# Mutating a nanobody against the copper chaperone CopZ

## The starting design

The starting design is a 126-residue nanobody directed at the copper chaperone CopZ from Thermoflavifilum. All structures and binding outcomes here are computational estimates, and none has been measured.

Target sequence: MQVKMFEVKGMHCEGCVQNVRKALQALPGVIDVQVSLTPPQAIISMEDDLAFSRLQEAVSQSGHYTLSEIKEQTEAKPVEKPSFFKKWFTHKKSCCQ

Starting nanobody: QVQLQESGGGLVQAGGSLRLSCAASGNFRILINMGWYRQAPGKERELVASIRVFGGTYYADSVKGRFTISRDNAKNTVYLQMNSLKPEDTAVYYCAADDNFRRPEPATREEEYDYWGQGTQVTVSS

A model of the two together, with the target as the first chain:
Amino acid sequence: MQVKMFEVKGMHCEGCVQNVRKALQALPGVIDVQVSLTPPQAIISMEDDLAFSRLQEAVSQSGHYTLSEIKEQTEAKPVEKPSFFKKWFTHKKSCCQ
Amino acid sequence: QVQLQESGGGLVQAGGSLRLSCAASGNFRILINMGWYRQAPGKERELVASIRVFGGTYYADSVKGRFTISRDNAKNTVYLQMNSLKPEDTAVYYCAADDNFRRPEPATREEEYDYWGQGTQVTVSS
Repeated sequence: MQVKMFEVKGMHCEGCVQNVRKALQALPGVIDVQVSLTPPQAIISMEDDLAFSRLQEAVSQSGHYTLSEIKEQTEAKPVEKPSFFKKWFTHKKSCCQ
Repeated sequence: QVQLQESGGGLVQAGGSLRLSCAASGNFRILINMGWYRQAPGKERELVASIRVFGGTYYADSVKGRFTISRDNAKNTVYLQMNSLKPEDTAVYYCAADDNFRRPEPATREEEYDYWGQGTQVTVSS
């Protein structure tokens, strides 16, 4: 088993997150997928022999998404906690196919 | 759900070393944050160290330079190397974990951890 993290270009809303998650989770050899929008990243656990090209192909079939592997980081930076924010149109799915 | 099992505790003399291990089982979800808490008799449980799935670490000031947290993601296991142990390090040590990817920094608040081990006793004698 291997665990890798990717930047995911092309995600702009929660609908995109769901599309990417579902596409990767459906791929044989993928064990678990977690996807975030902010920052736009995915973390994938998978069988050792699963090639990157299969991952990229899966997300490309679900939309205009591009994966780039993120190298390991050993330093954590403080993250500003977002203040409470009210979104007035977040329930529309308009950013991905 | 996730089950956490600590090991490696015991009795050691001051200045000695111990290595704690915590293995996660029963869940295929990636554990994003793993960490170690400790509780001495009569005290509140406190964070010792935490680590994100790809490195980002936090250490309590009282253990910086003496303790090292690490993890093996393929084994879903977190380690705590404890060097230069002091009697003040005597406590029950608890492994903790969560699977929330949306937090970009190491989890440092007790309520952020959903899964907890049963604890392992570390006793440092003078």

Residues are numbered sequentially along each chain, not by an antibody scheme. The nanobody lies across the target's β-strands. In CDR1, Ile30 makes backbone hydrogen bonds with target Asp32 and Gln34. In CDR2, Phe54 covers target Val3, Lys4, Met5 and Ile43. In CDR3, Phe101 rests against target Met5, Gln34 to Ser36 and Gln41 to Ile43.

Each mutant is built from the best design so far, called the template, and compared with it. Mutations always belong to the nanobody.

## F28Y/I30V/T57L

F28Y/I30V/T57L is predicted to be favorable for binding. The pose shifts, and in CDR1 Tyr28 gives up the contact with target Ile31. The shorter Val30 keeps the backbone hydrogen bond to target Gln34, loses that to Asp32, and lies against Val3 and Ile43. In CDR2, Leu57 settles against target Glu75 and Ala76, where threonine only grazed Ala76.

Nanobody Arg29 also gains a salt bridge to target Asp32 and a hydrogen bond to the Val33 backbone, while nanobody Ile32 and Phe54 draw away from target Ile43. No single mutation can take the credit, and all three enter the template.

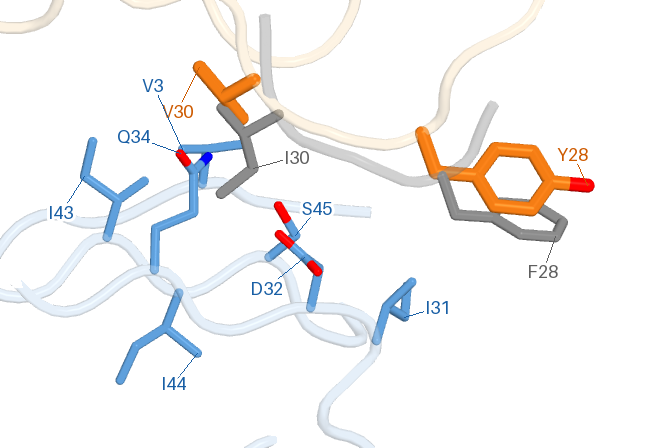
I30V and F28Y near target Val3, Ile31, Asp32, Gln34 and Ile43, with old side chains gray, new ones orange and target residues blue. Only one of the repeated predictions is pictured each time, with dashes for its possible hydrogen bonds; only those that persist from model to model count as bonds in the text.

## I32L/Y58P/F101T

When I32L/Y58P/F101T is introduced into the template, predicted binding is greatly weakened. No reliable pose emerges. Ile32 has only slight target contact and Tyr58 none that persists, whereas Phe101 touches seven target residues. Threonine is probably too small to cover that surface, although proline at 58 could also distort CDR2.

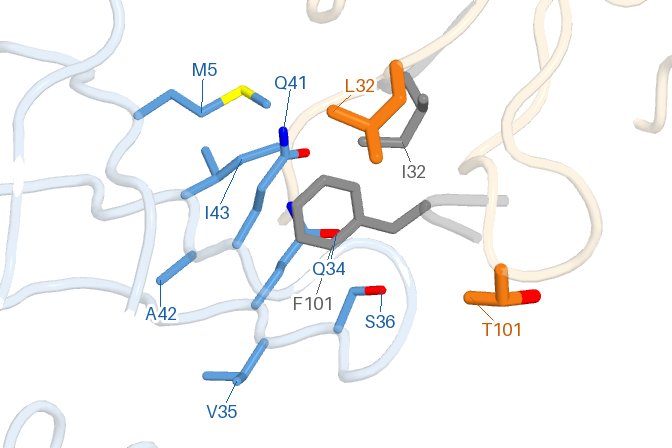
F101T and I32L overlaid on the template's pose, near target Met5, Gln34, Ser36 and Ile43.

## R29Y/L57A/R102N

If you make R29Y/L57A/R102N, predicted binding stays about level. Tyr29 only brushes target Asp32 and Gln34, losing arginine's salt bridge and hydrogen bond. Ala57 gives up target Glu75 and Ala76 and just reaches Thr74. In CDR3, Asn102 trades a salt bridge with target Glu14 for a hydrogen bond to Ser36. Neither salt bridge appears indispensable, and the template is retained.

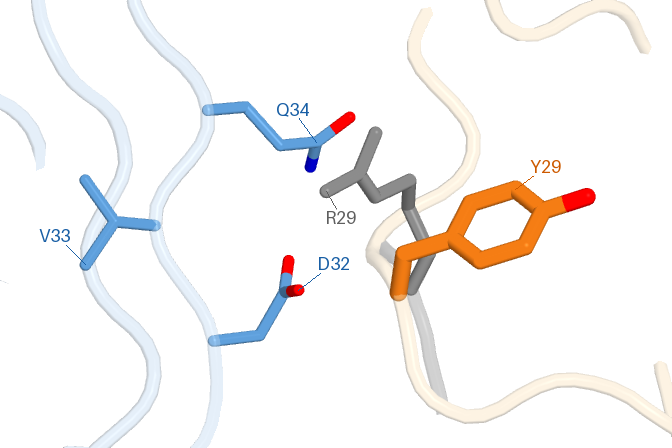
R29Y beside target Asp32, Val33 and Gln34.

## R29G/G55T/F101S

Carrying R29G/G55T/F101S, the nanobody is expected to bind far more weakly than the template. The model cannot place it with confidence. Gly29 has no side chain to offer target Asp32, Thr55 adds bulk where glycine skims target Gln73, and Ser101 lacks the ring that covers the strands. Losing that ring is a plausible cause, but it is not isolated here.

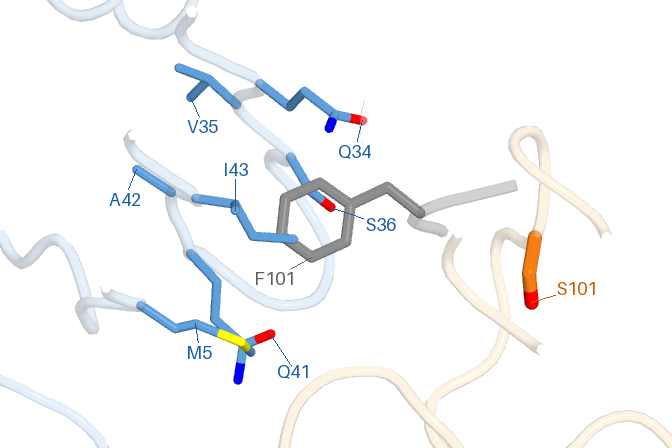
F101S overlaid on the template's pose, near target Met5, Gln34, Ser36 and Ile43.

## F101Y

If F101Y goes ahead, the template is predicted to remain the better binder. The mutant has no dependable pose, though it differs by just one hydroxyl group. Phenylalanine lies against target Met5, Val35, Ala42, Ile43 and their polar neighbors, so the site may lack room or a hydrogen-bonding partner for that group. Aromatic character alone seems insufficient.

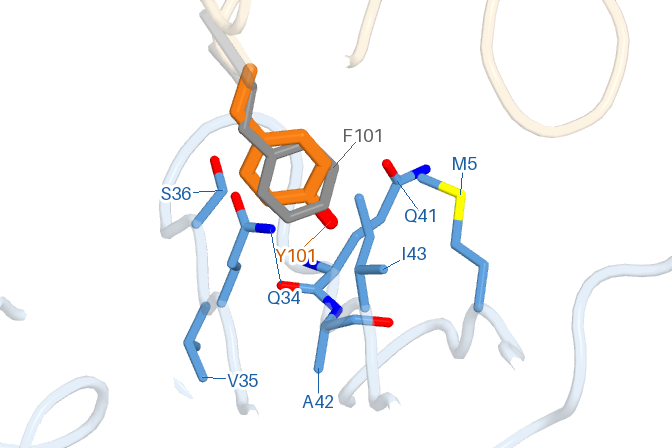
F101Y among target Met5, Gln34 to Ser36 and Gln41 to Ile43.

## V30M/I32L/Y58E

V30M/I32L/Y58E is predicted to be highly unfavorable for binding. Its pose is uncertain. Val30 fits against target Val3 and Ile43 while its backbone bonds to Gln34, and a longer methionine might disturb that arrangement. Leu32 changes the branching of a residue at the edge of the interface, and Glu58 adds charge where tyrosine has no lasting contact. Their effects cannot be separated.

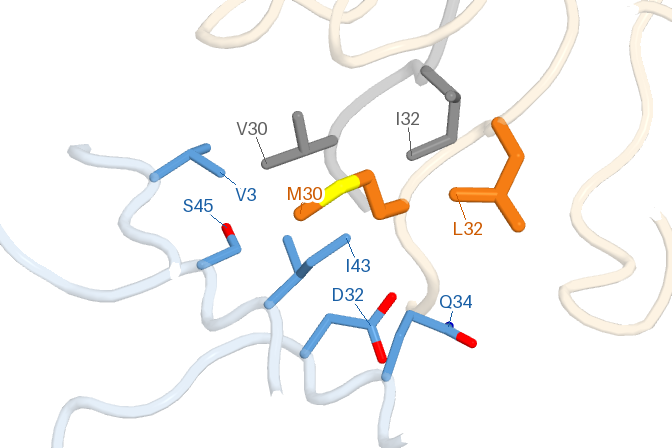
V30M and I32L near target Val3, Asp32, Gln34, Ile43 and Ser45.

## F54L

Introducing F54L into the template weakens predicted binding. No trustworthy pose is found. Phe54 spreads over target Val3, Lys4, Met5 and Glu72. Leucine is also hydrophobic but offers less surface, which may be too little with the surrounding loop as it stands.

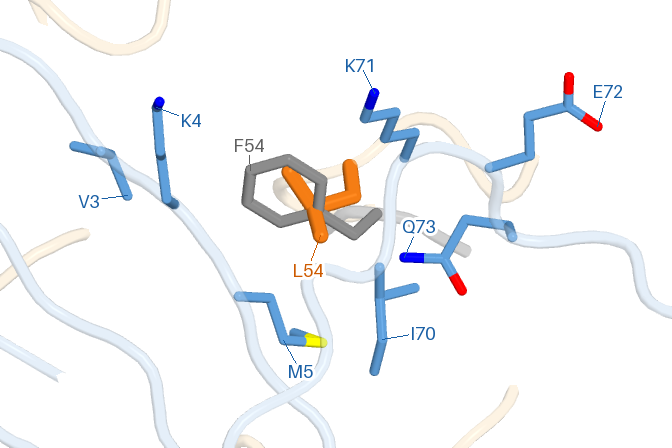
F54L near target Val3, Lys4, Met5 and Glu72.

## R29L/L57P/F101L

Make R29L/L57P/F101L, and predicted binding drops steeply. The complex has no well-defined arrangement. Leu29 cannot pair with target Asp32, and Pro57 constrains the backbone where leucine meets target Glu75 and Ala76. Leu101 stays hydrophobic but lacks the flat face of a ring, hinting that shape matters there, although the other mutations may contribute.

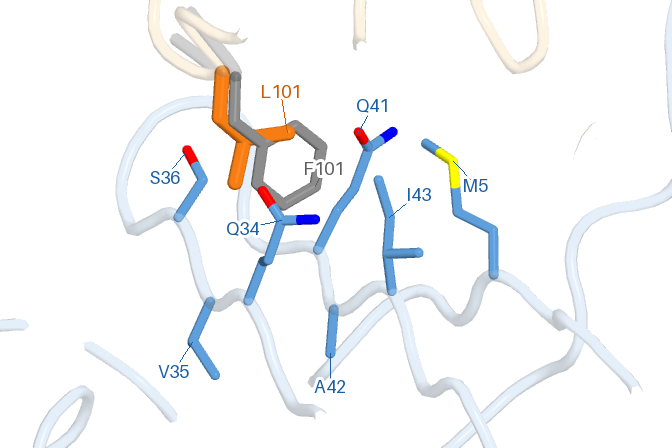
F101L overlaid on the template's pose, near target Met5, Gln34, Ser36 and Ile43.

## Y59A/F101G/E105T

With Y59A/F101G/E105T, the modelled interaction is much weaker than the template's. The nanobody finds no convincing placement. Ala59 removes the ring that touches target Ala76, while Thr105 replaces a glutamate that has no persistent contact in this template. Gly101 deletes the side chain with the broadest contact and is the likeliest cause.

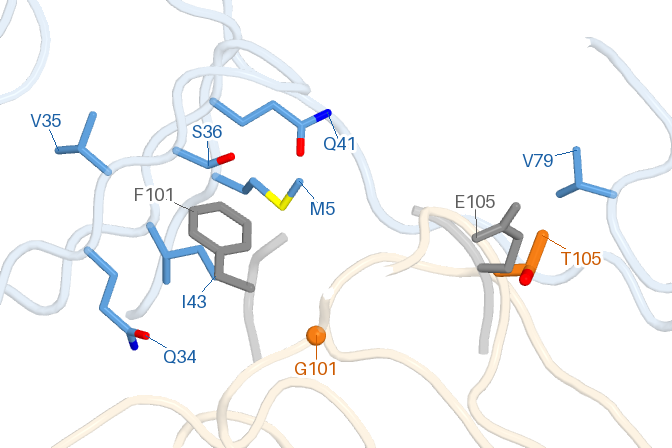
F101G and E105T overlaid on the template's pose, with target Met5, Gln34, Ile43 and Val79.

## R103P

If R103P goes ahead, the template is expected to be the better binder by a wide margin. The mutant's pose is unresolved. Arg103 makes no steady target contact, so lost contacts do not explain this. Proline restricts backbone rotation and may, in this background, alter how CDR3 presents nearby Phe101.

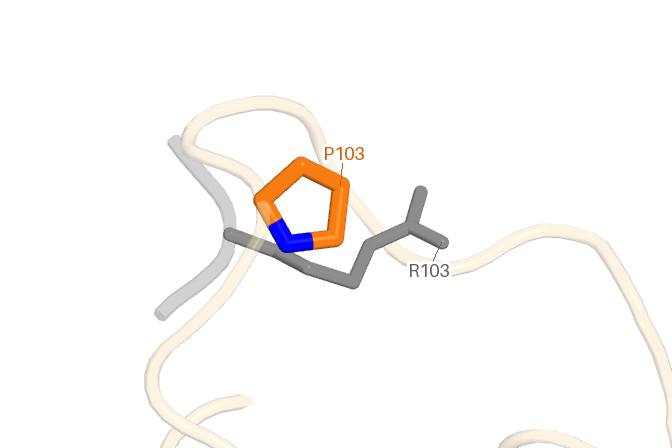
R103P overlaid on the template's pose, with no target residue close enough to be drawn.

## R29P

R29P is computed to be unfavorable for binding. It yields no credible pose. Arginine's links to target Asp32, Val33 and Gln34 cannot all be essential, since the Tyr29 mutant holds level with little contact there. Proline more likely interferes with the backbone beside nanobody Val30, which hydrogen bonds to target Gln34.

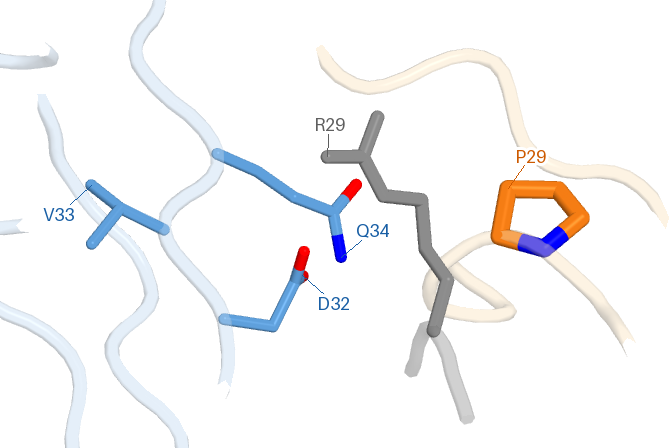
R29P overlaid on the template's pose, beside target Asp32, Val33 and Gln34.

## D99Y

When D99Y is introduced, predicted binding is essentially unchanged. This CDR3 aspartate has no steady target contact, and tyrosine only just reaches target Gln34. Nanobody Tyr28 picks up target Ile31, while Arg29 loses its hydrogen bond to target Val33 and Phe101 loses contact with target Ala42. These small changes may cancel, and the template stays.

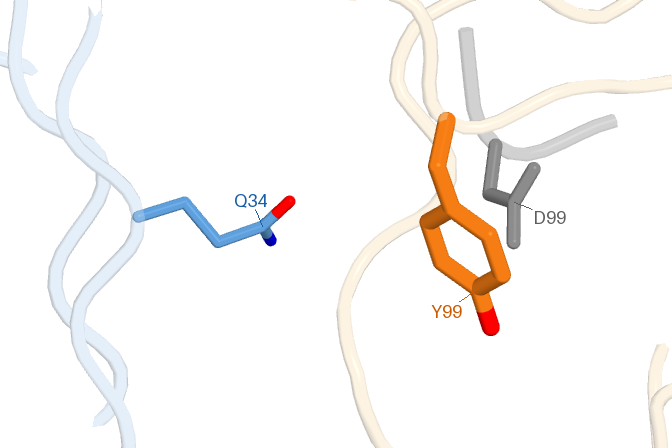
D99Y beside target Gln34.

## F54H

If you make F54H, predicted binding falls sharply. The model gives no secure pose. Histidine keeps a flat ring but is smaller and more polar than phenylalanine. Its nitrogens are probably poorly suited to the nonpolar surface of target Val3 and Met5.

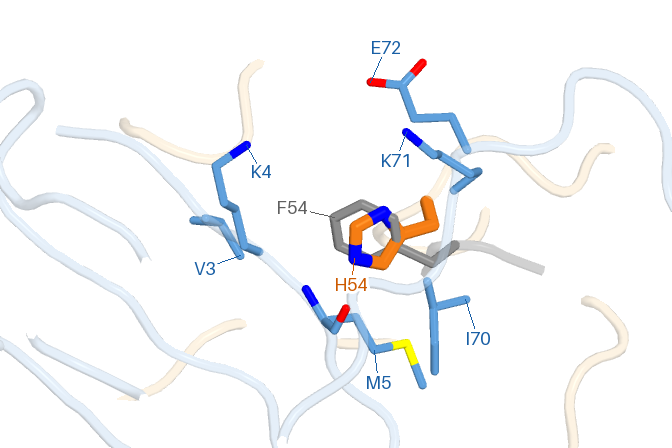
F54H near target Val3, Lys4, Met5 and Glu72.

## F54L/G56K/D99Y

Carrying F54L/G56K/D99Y, the nanobody forms a stronger predicted interaction than the template does. In a shifted pose, Leu54 keeps target Met5 and Glu72 but releases Val3 and Lys4. Lys56 lightly touches target Glu72, Gln73 and Thr74, where glycine had no steady contact, and Tyr99 grazes target Gln34. Nanobody Ile32 regains target Ile43, while Val30 loses target Val3 and Ile43, and Arg29 loses its hydrogen bond to target Val33.

Alone, F54L is detrimental and D99Y neutral, so the gain points to Lys56 or to the combination. A positive charge near target Glu72 could help, though no salt bridge from Lys56 is seen. All three mutations are carried forward.

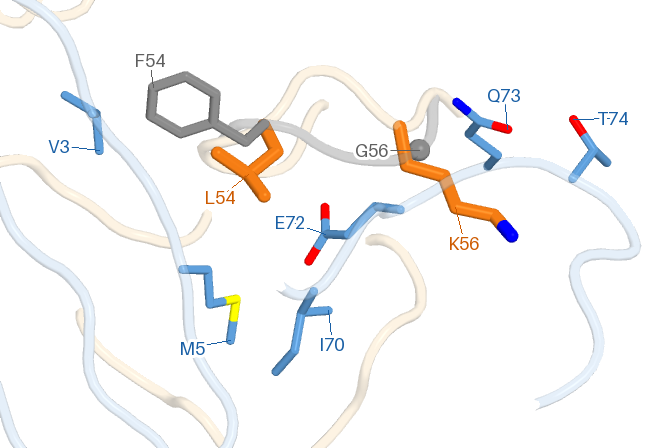
F54L and G56K with the earlier binder overlaid on the mutant's pose, near target Met5, Glu72, Gln73 and Thr74.

## V53A/G55Q/F101W

If V53A/G55Q/F101W goes ahead, the template is expected to stay the stronger binder. Ala53, like valine, makes only glancing contact, and Gln55 lies more fully against target Glu72 than glycine does. Trp101 covers most of phenylalanine's site but loses target Pro39. As the pose shifts, nanobody Arg29 and Val30 recover their earlier contacts and Ile32 leaves target Ile43. The larger ring may fit less well, though the contacts give no clear cause.

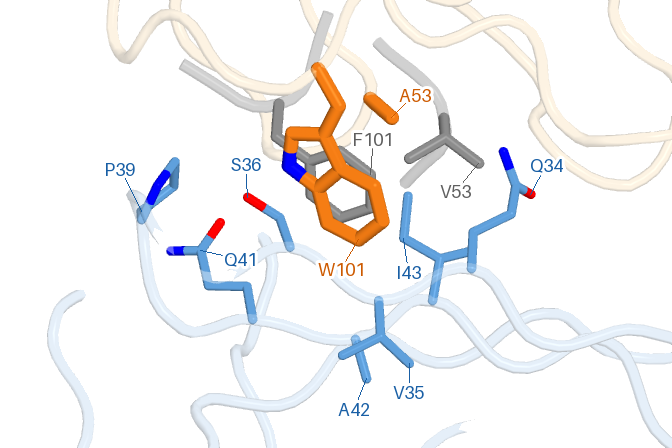
F101W and V53A, with target Gln34 to Ser36, Pro39 and Gln41 to Ile43.

## R103P

On the present template, R103P is predicted to be highly favorable for binding. Neither arginine nor proline makes a steady target contact, so the effect is presumably indirect. The same mutation is very damaging before F54L/G56K/D99Y is in place. Proline may stiffen CDR3 in a shape that suits only the shifted pose or the loop containing Tyr99. It joins the template.

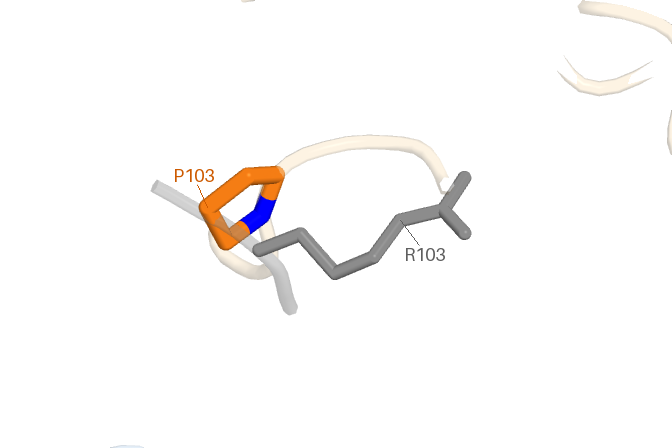
R103P, with no target residue close enough to be drawn.

## I32L/R52K/L54G

When I32L/R52K/L54G is introduced, modelled binding is severely weakened. Leu32 still meets target Ile43, but Lys52 loses the salt bridge and close contact that arginine makes with target Glu72. Gly54 loses Glu72 too and scarcely reaches target Met5. The pose moves, and nanobody Phe101 slips off target Ala42. The CDR2 losses are the likeliest cause, and they suggest that charge alone does not replace arginine's reach and geometry.

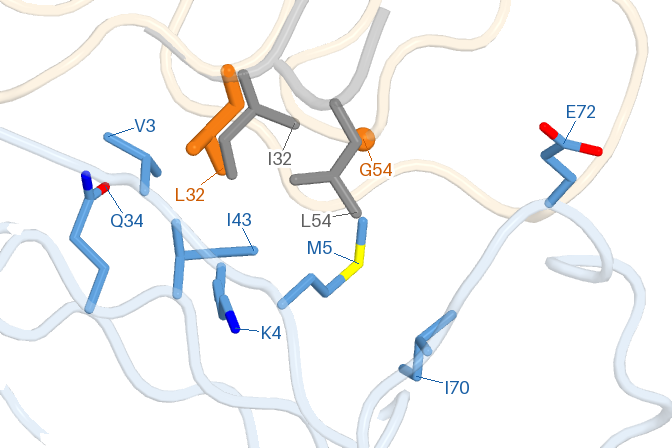
L54G and I32L near target Met5, Gln34, Ile43 and Glu72.

## R52N/L54F/R102I

Make R52N/L54F/R102I, and predicted binding goes down sharply. No reliable pose remains. Asn52 is too short and lacks the charge to replace arginine's salt bridge with target Glu72. Phe54 restores a ring that may no longer suit this pose, and Ile102 replaces an arginine lying against target Pro39. The blame cannot be assigned to one mutation.

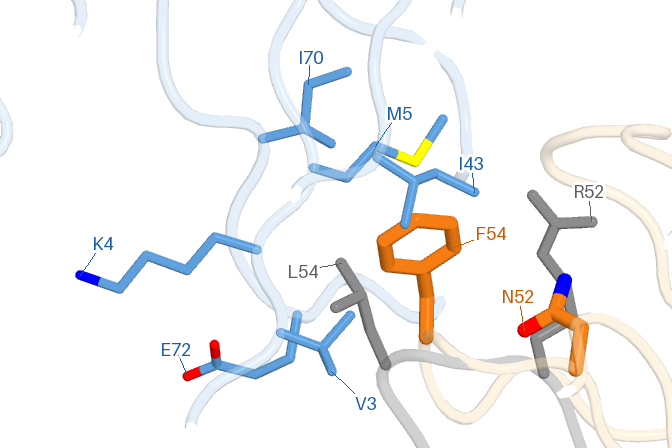
L54F and R52N near target Val3, Met5, Ile43 and Glu72.

## The final design

The best design carries F28Y/I30V/F54L/G56K/T57L/D99Y/R103P. It is predicted to bind far better than the starting nanobody, and its interface is modelled with confidence.

Final nanobody: QVQLQESGGGLVQAGGSLRLSCAASGNYRVLINMGWYRQAPGKERELVASIRVLGKLYYADSVKGRFTISRDNAKNTVYLQMNSLKPEDTAVYYCAADYNFRPPEPATREEEYDYWGQGTQVTVSS

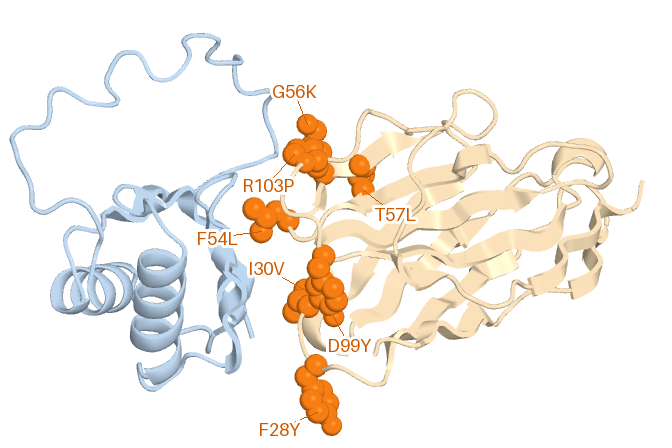
The whole final complex, with the target pale blue, the nanobody pale orange and side chains that differ from the start as orange spheres.

## What CopZ wants from a binder

The predictions favor phenylalanine at nanobody position 101, covering target Gln34 to Ser36, Pro39 and Gln41 to Ile43. Every mutant that replaces it fares worse, although only tyrosine is tested alone. They also favor a hydrophobic side chain at 54 against target Met5, with Arg52 forming a salt bridge to target Glu72. Leucine serves at 54 when accompanied by Lys56 and Tyr99.

In CDR1, the favored arrangement has the Val30 backbone bonded to target Gln34 and Ile32 against target Ile43, while the salt bridge from position 29 appears optional. Nanobody Tyr99 and Arg102 border the site at target Gln34 and Pro39, and framework Asn73 and Ala74 meet target Val3 and Met1.

The predictions argue against small or hydroxyl-bearing residues at 101, histidine at 54 and proline at 29 and, less directly, against replacing Arg52 or Ile32. They favor Pro103 only once F54L/G56K/D99Y is present, so a mutation should be judged again whenever its neighbors or the pose change.